# Shaping a Minibinder Against a Winged Helix Protein

The surface our binder covered was a patch of helices and neighboring loops, largely nonpolar, with a few charged side chains among them. It belonged to a winged helix DNA-binding protein from an Acidimicrobiaceae bacterium.

Here is the target sequence: MADVDEIDRRLWEAFTDSSRMVTRHVDRELRAELDVISDDVVILEGVLAAHPDGARMSDLAHRLAAEPRHATYRIARLEERGLIARQADTDDGRVTRVHVTADTGAFFALCRARLDELIALYLTDLVPFGGRRDLVDLLTGVVDGYRHHFATPASDHPDTKEHP

And here is the starting minibinder, 76 residues long: TLELGGVTIEVKPLPGGVEVTVPPEEVKKAIKAVLEEYRKSKGNPELFSRYAKILLELEYKRIHLAQEEEAAAKAQ

The binder's first helix lay against target residues A106, A109 and L110. Its second ran from target A106 and V100 across to E45, L48, A49 and H51. All structures and outcomes here came from computational prediction, not from measurement. Mutations always refer to the binder, and each variant was built on the running best and compared with it.

## 1. R39L and A52W

We began with R39, which rested against target L110 from the first helix, and A52, which grazed target A102 and A106 from the second. The predicted binding outlook for R39L with A52W was strongly negative. The variant could not be placed reliably on the target. Tryptophan may have been too large for the space around an alanine, although the two mutations could not be judged separately.

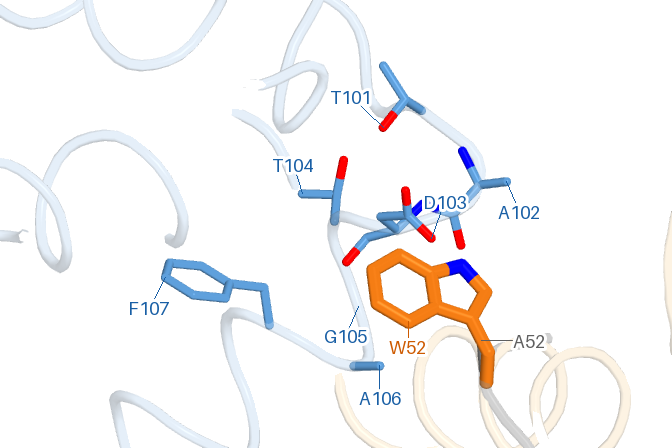
A52W overlaid on the earlier pose near target A102 and A106, with the old side chain gray, the new one orange and target residues blue. Only one of the repeated predictions is pictured each time, with dashes for its possible hydrogen bonds; the text follows the consensus of the predictions, so the two can differ.

## 2. I31V, L35V and L55Q

Binder I31 brushed target A109, L35 packed against A109 and L110, and L55 sat on A106. As a result of I31V, L35V and L55Q, much predicted affinity was lost, and no dependable pose emerged. Shortening two greasy side chains and making a third polar probably left this nonpolar helix face poorly covered.

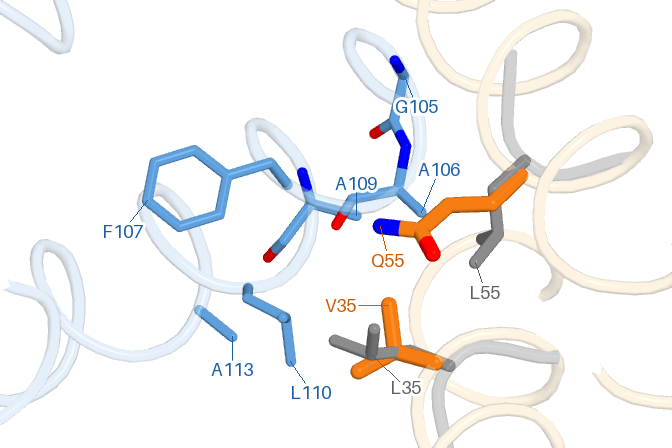
L35V and L55Q overlaid on the earlier pose beside target A106, A109 and L110.

## 3. L55K and L56W

Next came two neighboring leucines: L55 on target A106, and L56 on target V100 and G105. Modelling placed L55K with L56W far below the running best, with its position on the target uncertain. Lysine would bring a charge to a methyl group, and tryptophan might crowd the shallow surface over the glycine.

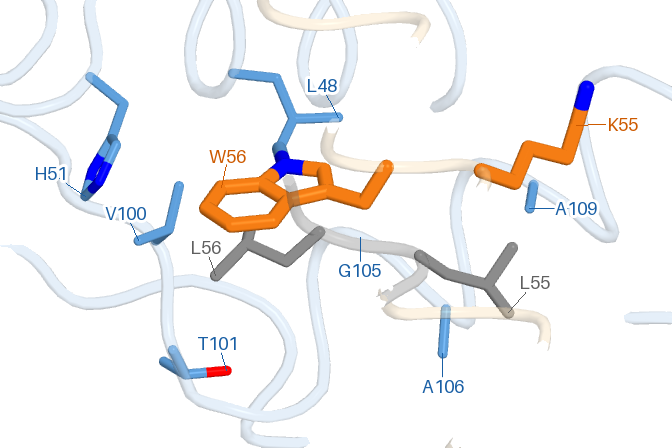
L56W and L55K near target V100, G105 and A106.

## 4. L35S and Y38E

Back on the first helix, L35 covered target A109 and L110, while Y38 leaned on A106. For L35S with Y38E, the computed outlook was very poor, and the complex had no convincing arrangement. A small hydroxyl and a carboxylate were presumably poor substitutes on a surface whose side chains offered no polar partners.

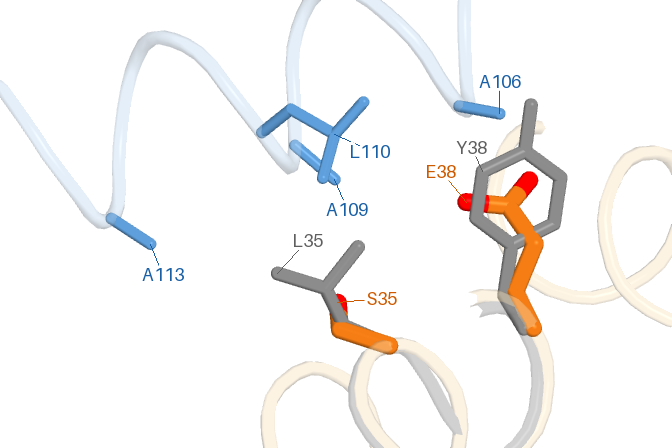
L35S and Y38E overlaid on the earlier pose by target A106, A109 and L110.

## 5. T1S, L47E and K53L

Binder T1 lay in a loop, and L47 and K53 in the second helix; none touched the target consistently. With T1S, L47E and K53L, predicted affinity was gained, and this variant became the running best.

Only L53 reached the target, just grazing A102. That may have extended the nonpolar footprint, but so light a contact hardly explained the gain. In this model, binder R62 also slipped from its starting salt bridge with target E45 to a faint touch.

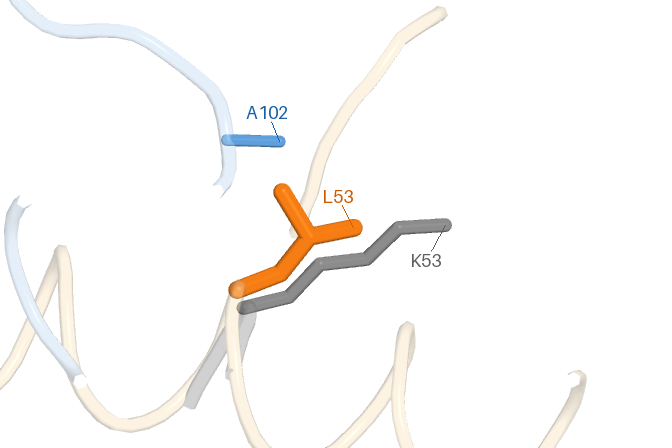
K53L beside target A102.

## 6. L55M, L56Y and I63R

L55 lay on target A106, L56 on V100 and G105, and I63 against E45, L48 and A49. The prediction put L55M, L56Y and I63R well beneath the running best, without a trustworthy pose. Arginine might in principle have paired with target E45, but it replaced a compact nonpolar contact, and tyrosine added bulk. Any of the three could have been responsible.

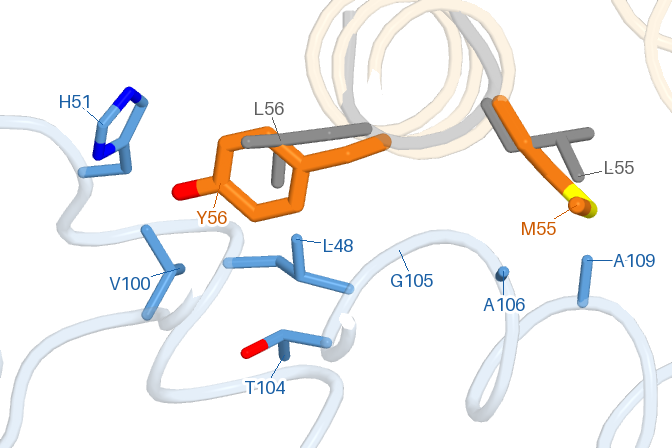
L56Y and L55M overlaid on the earlier pose near target V100, G105 and A106.

## 7. S49A and R62A

Binder S49 made no lasting contact, and R62 only skimmed target E45 and F108. The modelled outlook for S49A with R62A was sharply negative, and the binder found no clear placement. Those light contacts did not account for so large a drop. Perhaps the arginine's positive charge near target E45 mattered even without a close pairing.

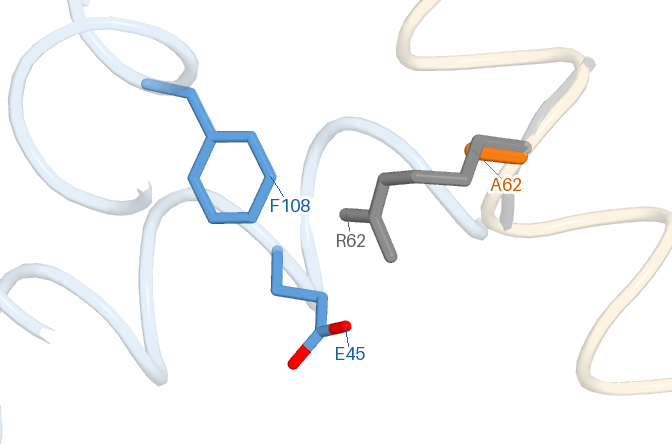
R62A overlaid on the earlier pose near target E45 and F108.

## 8. E59L, Y60F and R62L

E59 lay across target G105, F108 and A109, Y60 rested on H51, and R62 brushed E45 and F108. Together, E59L, Y60F and R62L lowered the predicted affinity.

F60 spread over target L48, H51 and V100. But L59 kept only G105 and F108, L62 had no steady partner, and binder I63 lost target E45. The extra nonpolar character apparently did not make up for the missing contacts and charges.

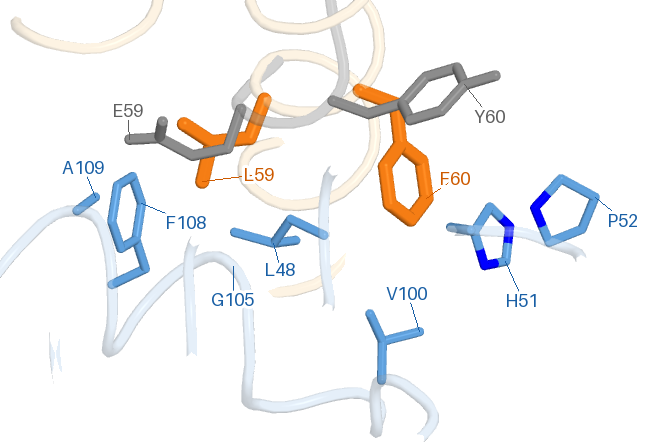
E59L and Y60F among target L48, H51, V100, G105 and F108.

## 9. L35V and L56M

Here we returned to L35, on target A109 and L110, and L56, on V100 and G105. L35V with L56M came out below the running best in the prediction.

V35 reached only target A109, and M56 kept G105 while trading V100 for A102. Elsewhere, binder Y38 picked up target L110, L55 picked up A109, and Y60 picked up L48. These additions suggested some resettling, which seemingly could not replace the fit of the two leucines.

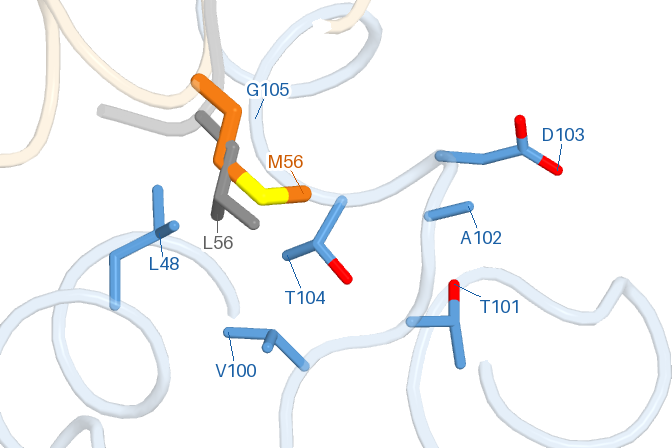
L56M near target V100, A102 and G105.

## 10. E59I and R62T

E59 was packed against target G105, F108 and A109, with R62 lightly touching E45 and F108. The expected outlook for E59I with R62T was decidedly negative.

I59 contacted target L48, F108 and A109, but T62 lost touch, and binder L56 came off target V100. As in variant 8, both charged residues were gone, so their long, polar-tipped side chains may have suited this region near target E45 and R112.

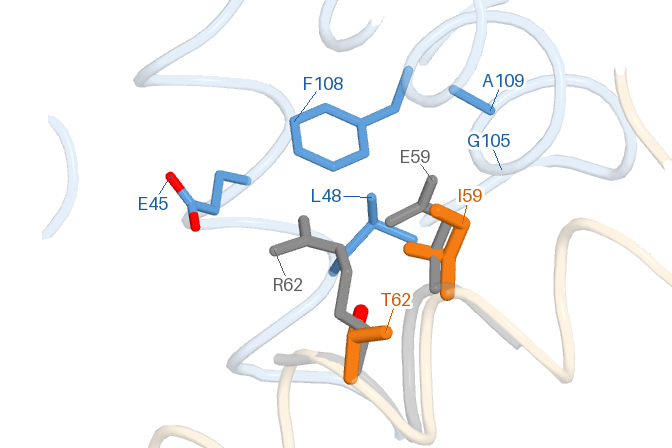
E59I and R62T near target E45, L48, F108 and A109.

## 11. L35I and I63S

L35 met target A109 and L110, and I63 met E45, L48 and A49. As a result of L35I and I63S, computed affinity fell steeply, leaving no reliable pose. Serine was probably too small and polar to cover target L48 and A49, and isoleucine's different branching may have added to the cost.

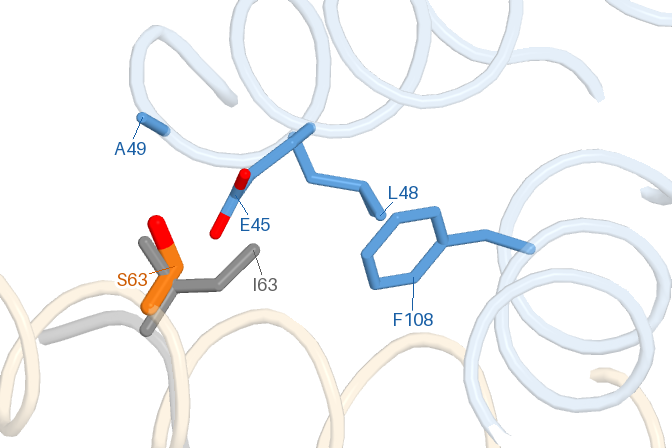
I63S near target E45, L48 and A49.

## 12. R39Q and L55K

R39 lay along target L110, and L55 against A106. The model ranked R39Q with L55K far behind the running best and could not settle on a pose. Lysine at 55 had now accompanied two large losses, consistent with a charge being unwelcome over target A106, though it was never tried alone.

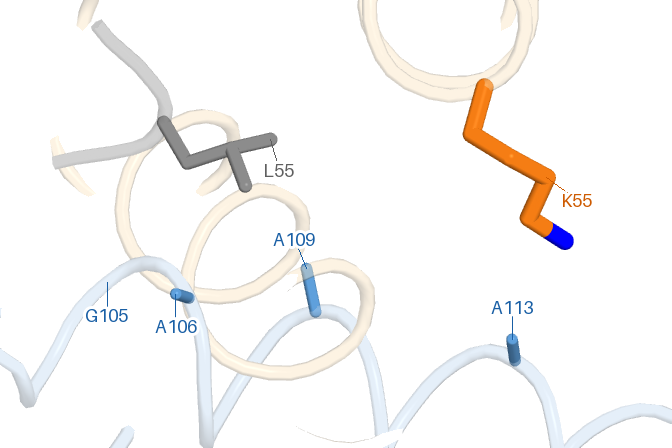
L55K overlaid on the earlier pose by target A106 and A109.

## 13. Y38R, L56V and Y60F

Y38 contacted target A106, L56 contacted V100 and G105, and Y60 contacted H51. For Y38R, L56V and Y60F, the predicted outlook was heavily negative, and the binding geometry was unresolved. F60 had packed readily in variant 8, so suspicion fell more on the charge at 38 and the shorter reach at 56.

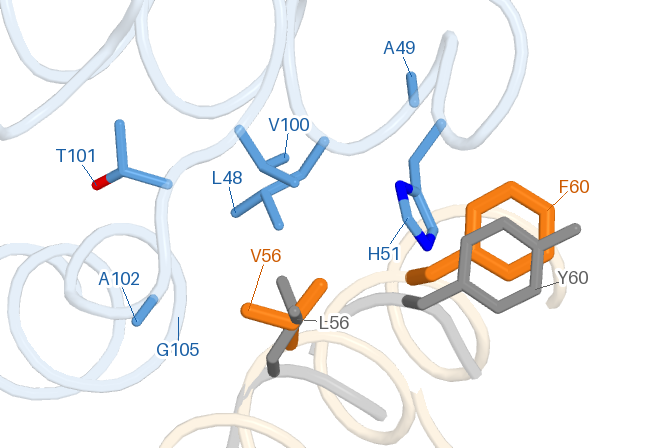
L56V and Y60F near target H51, V100 and G105.

## 14. Y38K, L56F and Y60A

The same positions, facing target A106, V100, G105 and H51, now received Y38K, L56F and Y60A. A great deal of predicted affinity was lost, and no credible pose remained. Alanine would leave target H51 uncovered, lysine again put a charge by A106, and a rigid ring may have fitted poorly in place of leucine.

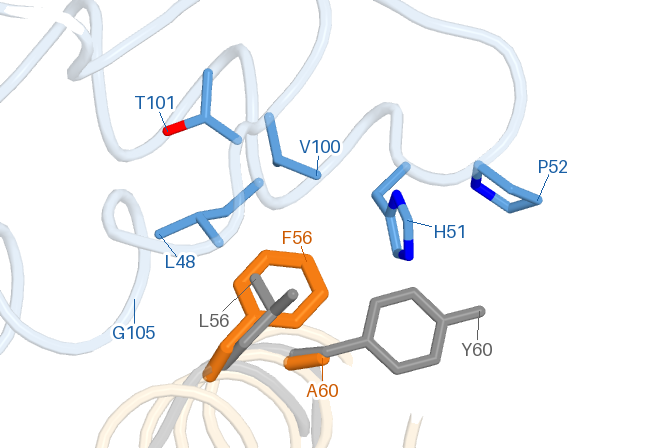
L56F and Y60A overlaid on the earlier pose near target H51, V100 and G105.

## 15. L35I and Y60N

L35 spanned target A109 and L110, while Y60 lay against H51. Modelling put L35I with Y60N below the running best.

N60 made a hydrogen bond to the backbone of target L48 but no longer packed against H51. I35 held only A109, and binder R39 lost target L110 too. Like valine, isoleucine branches close to the backbone, which likely kept it from reaching L110 as leucine did.

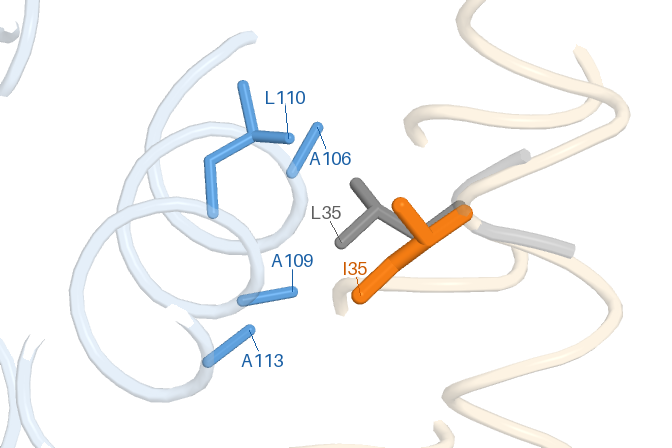
L35I near target A109 and L110.

## 16. R39I and Y60H

R39 packed against target L110, and Y60 against target H51. The predicted binding outlook for R39I with Y60H was positive, and this became the running best.

I39 kept the contact with target L110, now with a wholly nonpolar side chain. H60 still packed against target H51 and also hydrogen-bonded to its backbone. Histidine plausibly offered a ring and a polar partner at once, though either mutation could have supplied the gain.

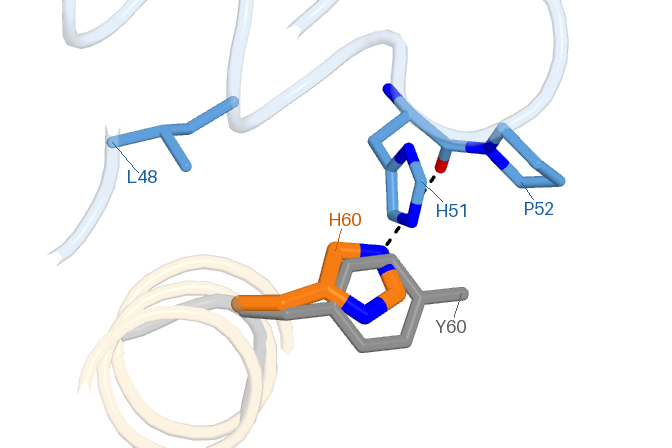
Y60H beside target L48, H51 and P52.

## 17. K28E and F48H

Neither binder K28, in the first helix, nor binder F48, in the second, had a steady contact with the target. With K28E and F48H, computed affinity rose, and the variant took over as the running best.

E28 formed a salt bridge with target R112, while binder H48 stayed off the interface. Binder E59 also paired with R112, and R62 regained its salt bridge to target E45 while packing against R112. Reversing the charge at 28 probably helped organize this network, although F48H may have contributed indirectly.

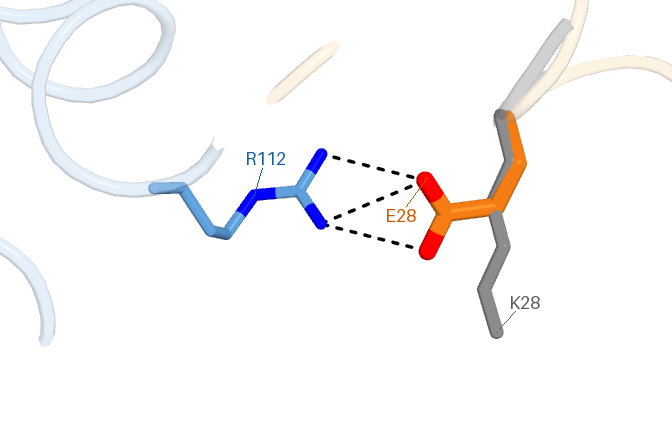
K28E with target R112.

## What this target wants from a binder

The overall best was variant 17, carrying T1S, K28E, R39I, L47E, F48H, K53L and Y60H. Its predicted binding was far better than the start's, with a confidently modelled interface.

Here is its sequence: SLELGGVTIEVKPLPGGVEVTVPPEEVEKAIKAVLEEYIKSKGNPEEHSRYALILLELEHKRIHLAQEEEAAAKAQ

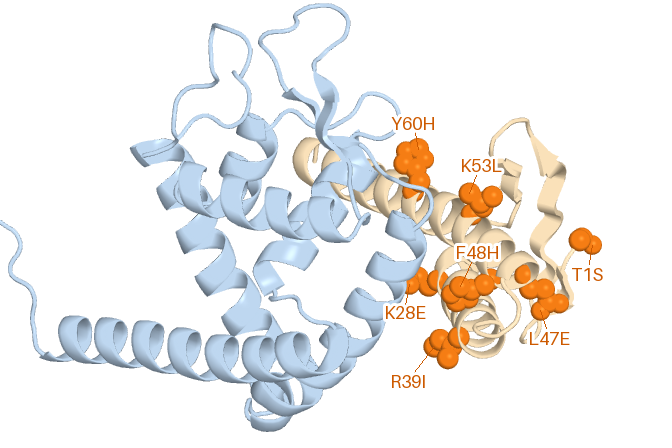
The final complex, with the target pale blue, the binder pale orange and side chains that differ from the start as orange spheres.

Because mutations always came in groups, the lesson at any one position is an inference. The predictions favored nonpolar cover for the target's helix face: binder L35 on A109 and L110, I39 on L110, and Y38 and L55 on A106. They favored leucine at 56 over target V100 and G105, and isoleucine at 63 against E45, L48 and A49.

Around that core, they favored well-matched polar groups: histidine at 60 for target H51 and its backbone, glutamates at 28 and 59 for target R112, and arginine at 62 for target E45, despite its nearness to the like-charged R112.

The changes to avoid, by these predictions, were charges at 38 or 55, shorter or beta-branched residues at 35, bulkier or shorter residues at 56, polar replacements at 63, and removal of the charges at 59 and 62.